# Substitutions in a minibinder against ribosomal protein uL18

The target is uL18, a protein of the large ribosomal subunit of Nitrosomonas. Its site comprises a set of β-strands and their adjoining loops, with a mixture of aliphatic, aromatic, polar and basic side chains.

Target sequence: MLLNTKQMRLRRAKATRIKIGNSRQFRLSVHKSNNHIYAQILDPSSNRVIVSASTVEAEVKKQYPSGGTIEAAKYVGHLVAKKSIESQIYEVAFDRSGFKYHGRIKALADAARSAGMKF

The binder is a 65-residue minibinder with two helices joined by an acidic loop.

Starting binder sequence: QTEREQSIDELRIAIAAALDMAMDVLRREAGLEEDDEDEDGPPTAQQVLDLLEIIRQQALIILAQ

Predicted starting complex, target first:
Amino acid sequence: MLLNTKQMRLRRAKATRIKIGNSRQFRLSVHKSNNHIYAQILDPSSNRVIVSASTVEAEVKKQYPSGGTIEAAKYVGHLVAKKSIESQIYEVAFDRSGFKYHGRIKALADAARSAGMKF
Amino acid sequence: QTEREQSIDELRIAIAAALDMAMDVLRREAGLEEDDEDEDGPPTAQQVLDLLEIIRQQALIILAQ
């Protein structure tokens, strides 16, 4: 096998970060594990986390005990978008952190767009 | 002090995320998990390190307050 799945994800993550790292735009950074998904809005000037939403939060766990599902990802996408808009951040660069744009990552992104975010 | 408290709460969530991802990486590397229908498999060590850098920067912001 010429490249394994880990090496392919690493190469994608590095390329995405180079493009976004030179931007003055807020970032919607998304990470996932087998059982959870996490979304953060990052300030481009200070790299401070402005808001976040994830399946590990108690409020989300109560509604979505299984955090590794498409439905949980949709909820997190809607939630992070709501928090971002409340902070007056409507337009972001989407950072999928080397994950492919499908499955839970896509579900989160589509939900965030439906809630009013632009990217 | 409310802004500092919010920053600490965001740091706690980011740390939980990084630990969760790191455990997936370690389980996969130890042969304790097999790939399934997951489109990318578990996260990579580099993806964990990228999140740890965000955590480090957030911690520095809190300490400067």
């Amino acid at each position: 096998m010429l490249l394994n799945t880990k090496q392919m994800r690493l190469r994608r993550a590095k390329a995405t970060r180079i493009k976004i790292g030179n931007s003055r735009q807020f970032r919607l950074s998304v990470h996932k594990s087998n059982n959870h998904i996490y979304a953060q809005i990052l300030d481009p000037s200070s790299n401070r986390v402005i808001v976040s939403a994830s399946t590990v939060e108690a409020e989300v766990k109560k509604q979505y005990p299984s955090g590794g599902t498409i439905e949980a990802a949709k909820y997190v996408g809607h939630l992070v978008a709501k928090k971002s808009i409340e902070s007056q951040i409507y337009e972001v660069a989407f950072d999928r952190s080397g994950f492919k744009y499908h499955g839970r990552i896509k579900a989160l992104a589509d939900a965030a767009r439906s809630a009013g975010m632009k990217f | 002090q409310t802004e500092r408290e919010q920053s600490i709460d965001e740091l706690r969530i980011a740390i939980a995320a990084a630990l969760d991802m790191a455990m997936d990486v370690l389980r996969r590397e130890a042969g304790l998990e097999e790939d399934d229908e997951d489109e990318d498999g578990p996260p990579t060590a580099q993806q964990v390190l990228d999140l740890l850098e965000i955590i480090r920067q957030q911690a520095l912001i809190i300490l400067a307050q």

All structures and binding outcomes described here are computed predictions, not experimental measurements. Each mutant is made from, and compared with, the best design so far, called the parent sequence. Substitutions are always in the binder.

## 1. Positions 29 and 61

The mutant with phenylalanine in place of Glu29 and threonine in place of Ile61 is predicted to bind less tightly than the parent sequence. Glu29, in the first helix, has no consistent partner, whereas Ile61, in the second, rests against target Ser46 and Arg48. The mutant cannot be placed reliably on the target, and the two effects cannot be separated.

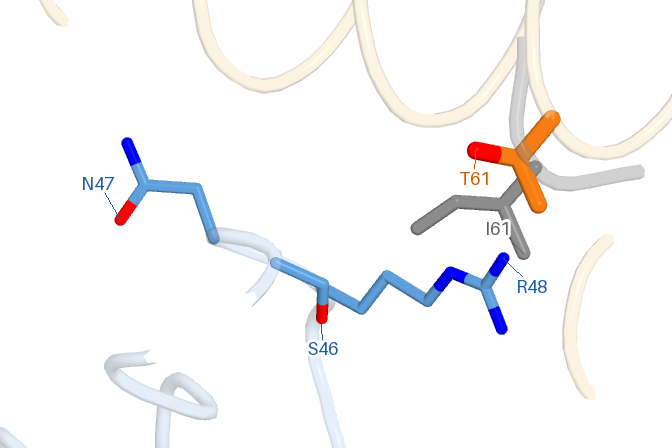
Threonine (orange) in place of Ile61 (gray), with target Ser46, Asn47 and Arg48 (blue). Here and below, any dashes link polar atoms that lie close in one sampled model; only those that persist from model to model count as bonds in the text.

## 2. Position 43

For aspartate in place of Pro43, binding is expected to fall sharply. This loop proline lies against target Phe99. No dependable arrangement emerges for the mutant, but aspartate plausibly removes both a nonpolar contact and a restraint on the loop.

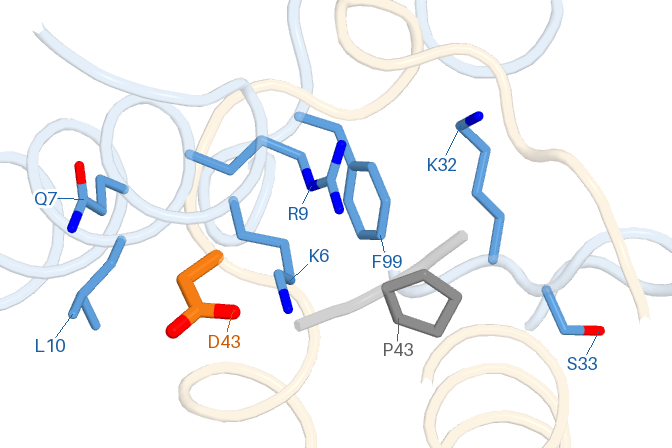
Aspartate in place of Pro43, overlaid on the parent pose, with target Lys32, Ser33 and Phe99.

## 3. Position 61

Consider glutamate in place of Ile61. Relative to the parent sequence, predicted affinity is lowered. Glutamate only grazes target Ser46 and Arg48, while binder Ile54 loses contact with target Leu42 and binder Gln58 loses its hydrogen bond to the target Val49 backbone. The nonpolar isoleucine may help seat this stretch of helix.

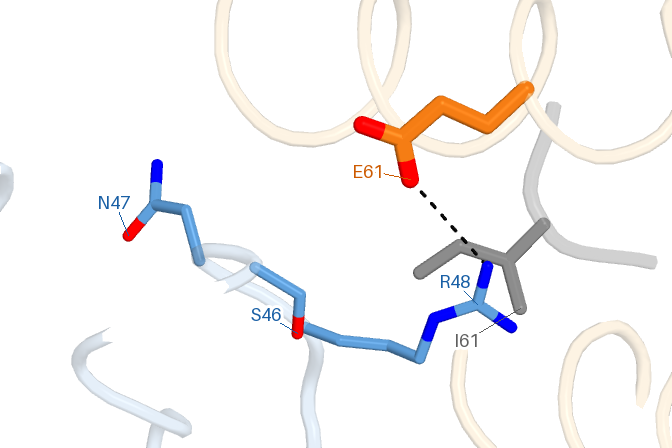
Glutamate in place of Ile61, with target Ser46, Asn47 and Arg48.

## 4. Position 21

When binding is examined for serine in place of Met21, the predicted result is a loss. Met21, in the first helix, leans on target His31. Serine is probably too short to cover that ring, although the mutant's placement is uncertain.

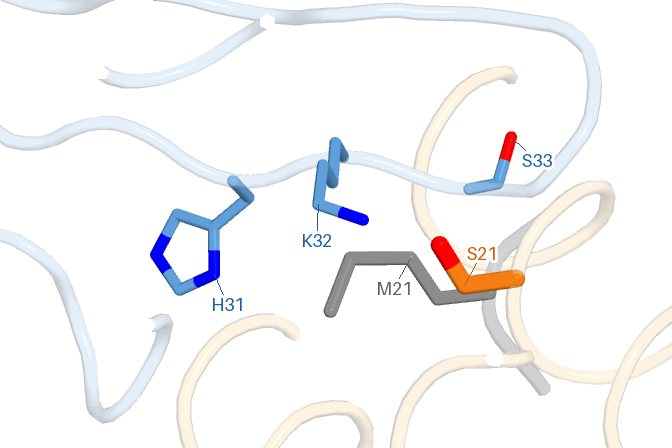
Serine in place of Met21, with target His31, Lys32 and Ser33.

## 5. Positions 39 and 47

The mutant with aspartate in place of Glu39 and asparagine in place of Gln47 is predicted to bind about as tightly as the parent sequence, which is retained. Either acid at loop position 39 only brushes the target near His102. In the second helix, Asn47 preserves the hydrogen bond to the target Ser97 backbone and the contact with target Phe99.

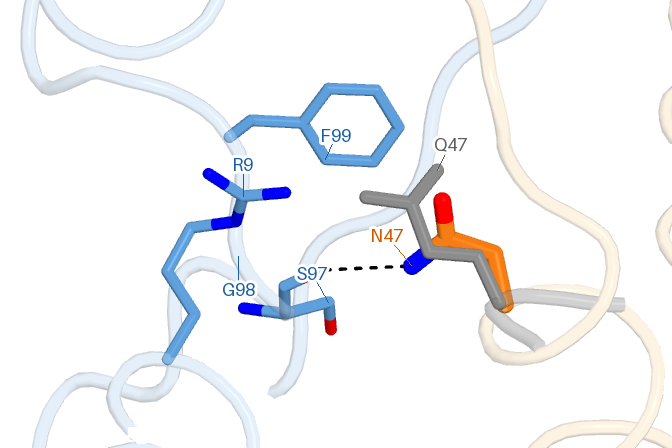
Asparagine in place of Gln47, with target Ser97, Gly98 and Phe99.

## 6. Position 58

For arginine in place of Gln58, binding is expected to fall. From the second helix, glutamine lies against target Val49 and hydrogen-bonds to its backbone. The mutant has no reliable pose, but a longer, positive side chain may be poorly suited beside target Arg48.

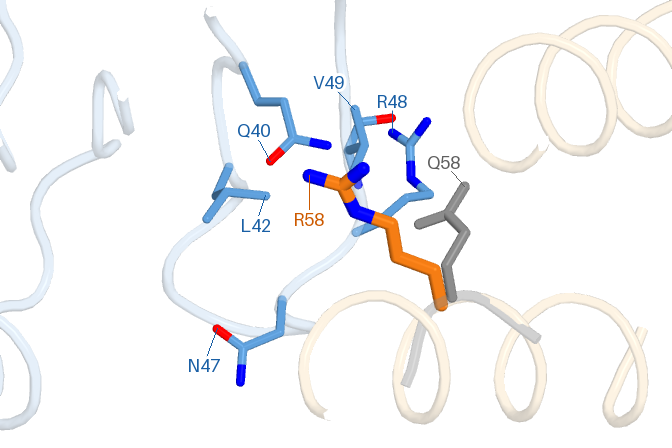
Arginine in place of Gln58, overlaid on the parent pose, with target Asn47, Arg48 and Val49.

## 7. Position 44

Consider arginine in place of Thr44. Modelled affinity is lowered relative to the parent sequence. This loop threonine has no persistent target contact and the mutant's placement is unresolved, so contacts do not explain the loss.

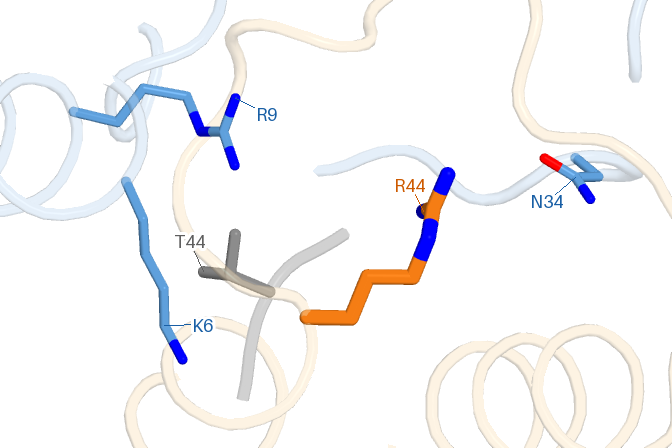
Arginine in place of Thr44, with target Lys6, Arg9 and Asn34.

## 8. Positions 10 and 47

When binding is examined for asparagine in place of both Glu10 and Gln47, the predicted result is a gain, and this mutant becomes the parent sequence. In the first helix, Asn10 keeps glutamate's contact with target Val49 and hydrogen bond to target Ser52. It gives up target Val51 but bonds to the Val49 backbone, perhaps because an amide can donate hydrogen bonds where a carboxylate cannot.

Asn47 keeps the contacts of Gln47. Elsewhere, binder Ile13 meets target Ser52, and binder Asp40 bonds to the backbone of target Lys100 and Ile105. The contacts point toward position 10, but neither substitution is tested alone.

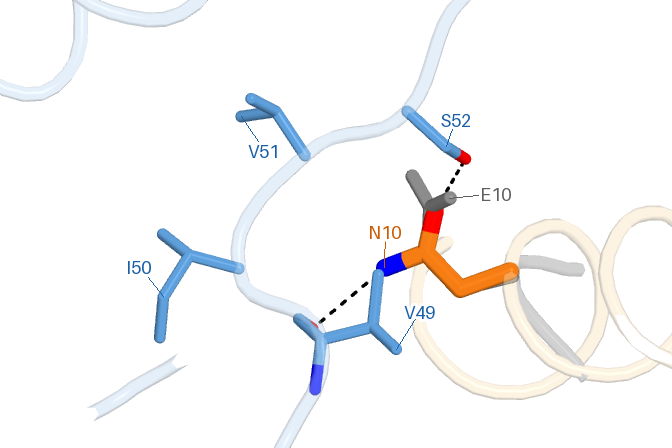
Asparagine in place of Glu10, with target Val49, Ile50, Val51 and Ser52.

## 9. Position 17

The mutant with methionine in place of Ala17 is predicted to bind more tightly than the parent sequence and is carried forward. From the first helix, alanine reaches only target Tyr38, whereas methionine also reaches target Lys32, His36 and Ile37. Binder Ala16 gains target Val56, although binder Asp20 loses its contacts with Tyr38. The long, flexible side chain probably buries more of the strand surface.

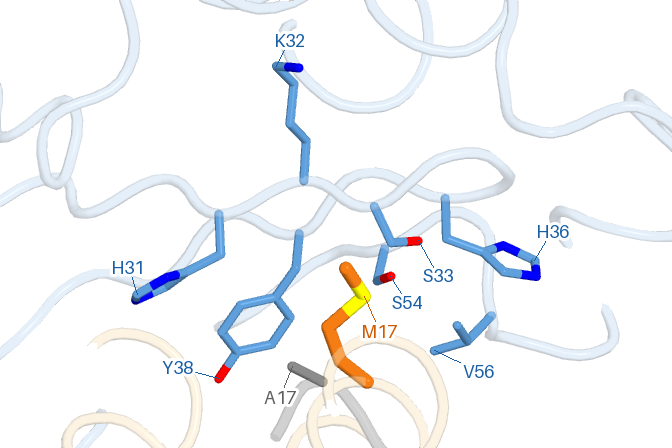
Methionine in place of Ala17, with target Lys32, His36 and Tyr38.

## 10. Positions 13 and 40

For valine in place of Ile13 and tyrosine in place of Asp40, binding is expected to fall. In the first helix, valine keeps target Glu57 but exchanges target Tyr38 for Ser52. In the loop, tyrosine still lies against target Phe99 and Lys100 but lacks aspartate's hydrogen bond to the Lys100 backbone. Either change could be responsible.

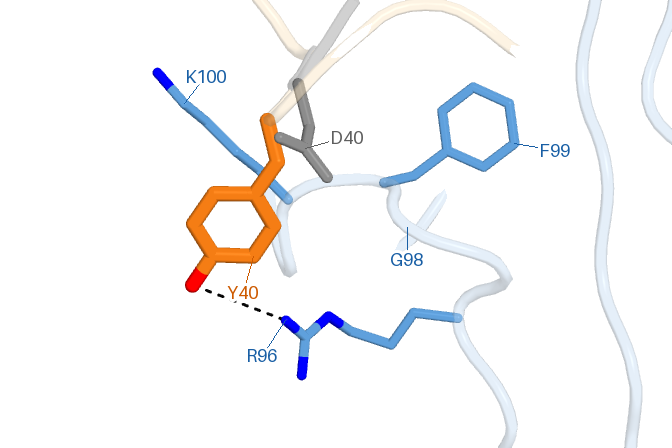
Tyrosine in place of Asp40, with the parent binder overlaid on the new pose, beside target Arg96, Phe99 and Lys100.

## 11. Position 14

Consider leucine in place of Ala14. Relative to the parent sequence, predicted affinity is greatly lowered. This first-helix alanine scarcely reaches target Tyr38. Leucine engages target Val49, but binder Asn10 loses contacts with target Ile50 and Val51, and binder Glu3 loses its salt bridge to target Arg48. Despite gains nearby, leucine may unseat the start of the helix.

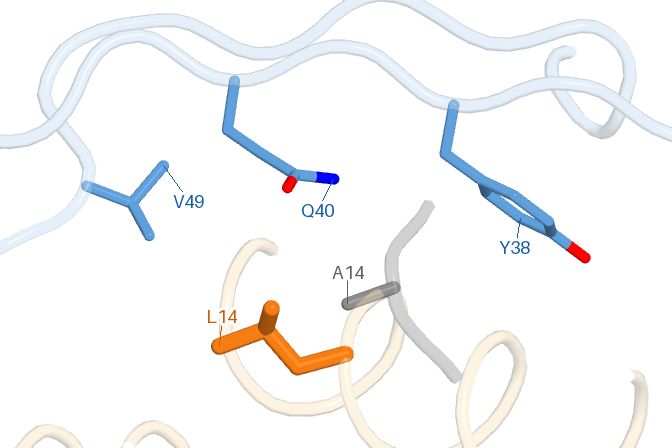
Leucine in place of Ala14, with target Tyr38, Gln40 and Val49.

## 12. Position 39

When binding is examined for aspartate in place of Glu39 alone, the predicted result is a loss. Glutamate skims target His102 and Gly103, whereas aspartate rests on His102 and hydrogen-bonds to it through its own backbone. These added contacts leave the loss unexplained.

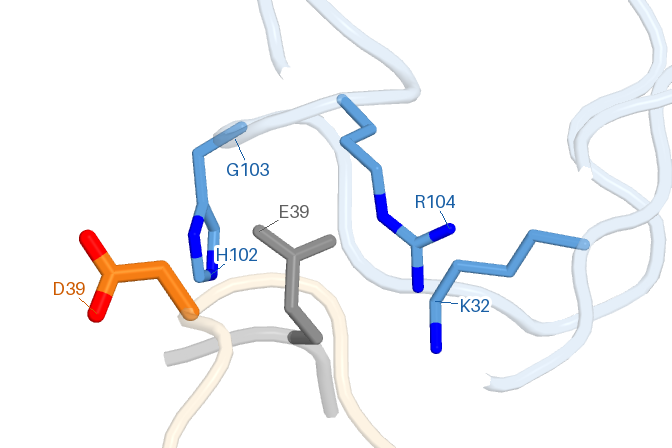
Aspartate in place of Glu39, with target His102, Gly103 and Arg104.

## 13. Position 14

The mutant with isoleucine in place of Ala14 is predicted to bind about as tightly as the parent sequence, so alanine stays. Isoleucine makes fuller contact with target Tyr38, but binder Asn10 loses its hydrogen bonds to the backbone of target Val49 and Ile50. Gains and losses may cancel, and the contrast with leucine suggests that shape matters more than volume here.

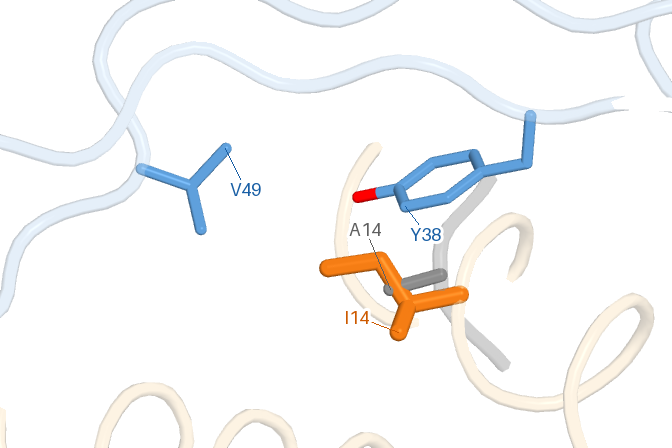
Isoleucine in place of Ala14, with target Tyr38 and Val49.

## 14. Positions 21 and 54

For serine in place of Met21 and valine in place of Ile54, binding is expected to fall steeply. Position 21 loses target His31, and position 54 retains only a glancing contact with target Leu42 and nearby residues. Shortening a side chain on each helix probably loosens both, although only the serine has been tested alone.

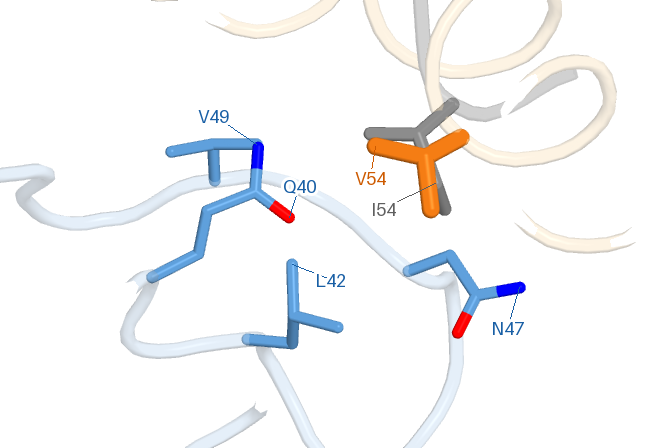
Valine in place of Ile54, with target Gln40, Leu42, Asn47 and Val49.

## 15. Position 57

Consider serine in place of Gln57. Predicted affinity is neither appreciably raised nor lowered, and the parent sequence is kept. The shorter side chain gives up a hydrogen bond from the second helix to target Asn47, suggesting that this bond contributes little.

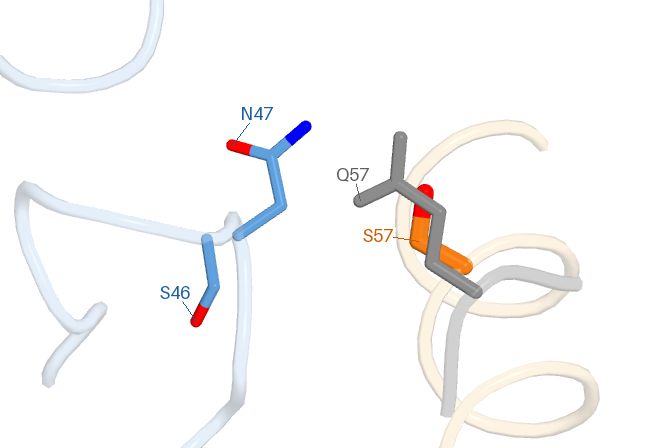
Serine in place of Gln57, with target Ser46 and Asn47.

## 16. Positions 39 and 58

When binding is examined for leucine in place of Glu39 and histidine in place of Gln58, the predicted result is a large loss. Leucine remains peripheral, now near target Phe99, and histidine preserves glutamine's contacts with target Arg48 and Val49. First-helix contacts rearrange, but the local changes offer no clear explanation, and neither substitution can be singled out.

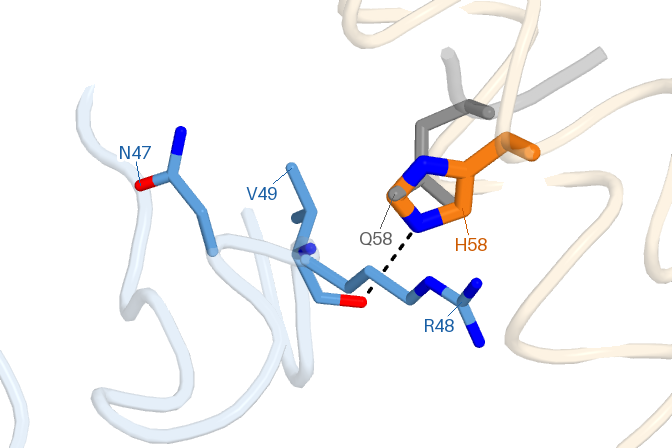
Histidine in place of Gln58, with target Asn47, Arg48 and Val49.

## 17. Position 41

The mutant with aspartate in place of Gly41 is predicted to bind more tightly than the parent sequence, which it replaces. The pose shifts, and this loop position trades its backbone hydrogen bond with target Lys32 for one with the backbone of target Gly98. Binder Gln6 bonds to the target Ile50 backbone, binder Ile13 moves from target Tyr38 to Ser52 and Ala53, and binder Met17 leaves target Lys32 and His36. Aspartate may favor a different loop conformation, while its charge could suit the basic surroundings.

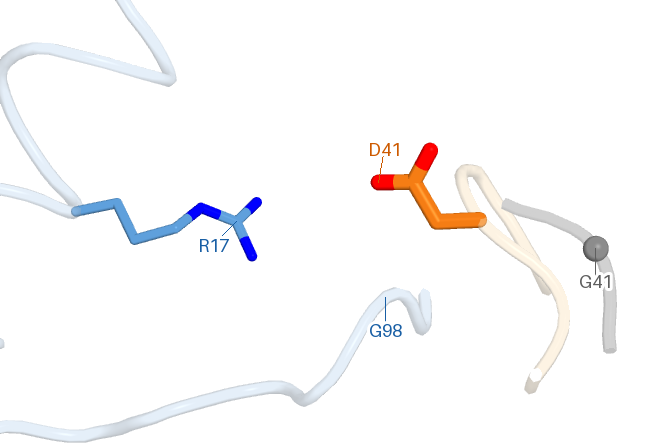
Aspartate in place of Gly41, with the parent binder overlaid on the new pose, beside target Arg17 and Gly98.

## 18. Positions 20 and 41

For glycine in place of Asp20 and asparagine in place of Asp41, binding is expected to fall. Asparagine keeps the backbone bond to target Gly98, whereas glycine forfeits hydrogen bonds to target Ser33 and Tyr38 and may destabilize the first helix. Both substitutions also remove negative charge, so the cause remains open.

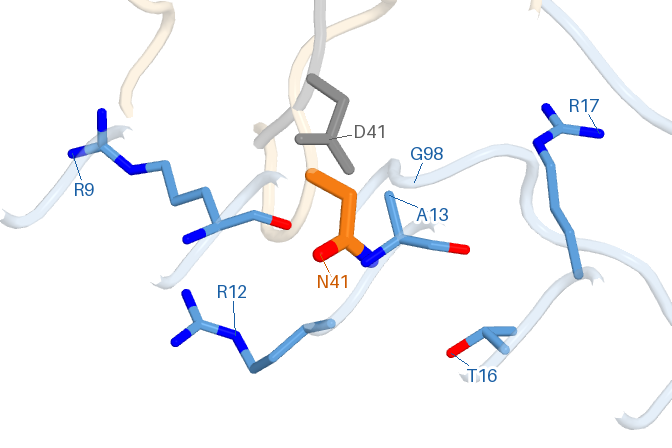
Asparagine in place of Asp41, with target Arg9, Arg12, Arg17 and Gly98.

## The resulting design and its interface

The best design has asparagine in place of Glu10 and Gln47, methionine in place of Ala17, and aspartate in place of Gly41. It is predicted to bind far better than the starting design, through a confidently modelled interface.

Final binder sequence: QTEREQSIDNLRIAIAMALDMAMDVLRREAGLEEDDEDEDDPPTAQNVLDLLEIIRQQALIILAQ

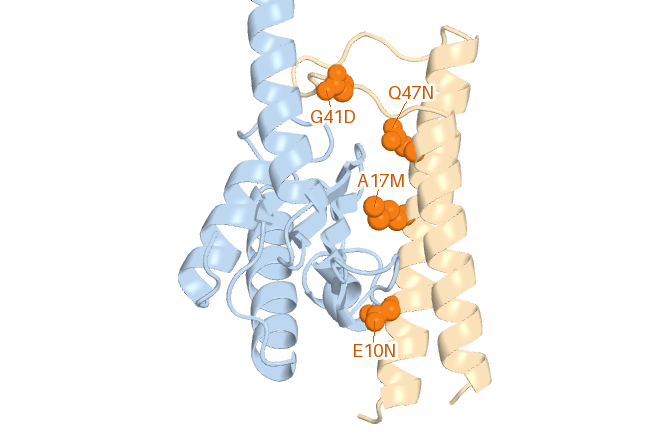
The final complex, with the target pale blue, the binder pale orange and side chains that differ from the start as orange spheres.

The predictions favor a first helix that combines nonpolar coverage with short hydrogen-bonding side chains. Binder Ile13 lies along target Ser52 to Ser54, Met17 covers target His31, Tyr38 and Gln40, and Met21 also meets His31. Flanking these contacts, binder Asn10 bonds to the backbone of target Val49, Ile50 and Ser52, and binder Asp20 to target Ser33 and Tyr38.

They also favor an acidic binder loop, in which Asp38 pairs with target Lys32, Asp40 pairs with target Arg96, and the Asp41 backbone bonds to target Gly98. On the second helix, the preferred residues are glutamine at 58, against target Val49, and isoleucine at 54 and 61, against target Asn47 and Arg48 respectively. Position 57 tolerates serine.

The predictions disfavor leucine at binder position 14, serine at 21, aspartate at 43, arginine at 44 or 58, glutamate at 61 and, as a lone substitution, aspartate at 39. Added contact does not by itself improve predicted binding, so any new side chain is best judged together with the interactions it displaces.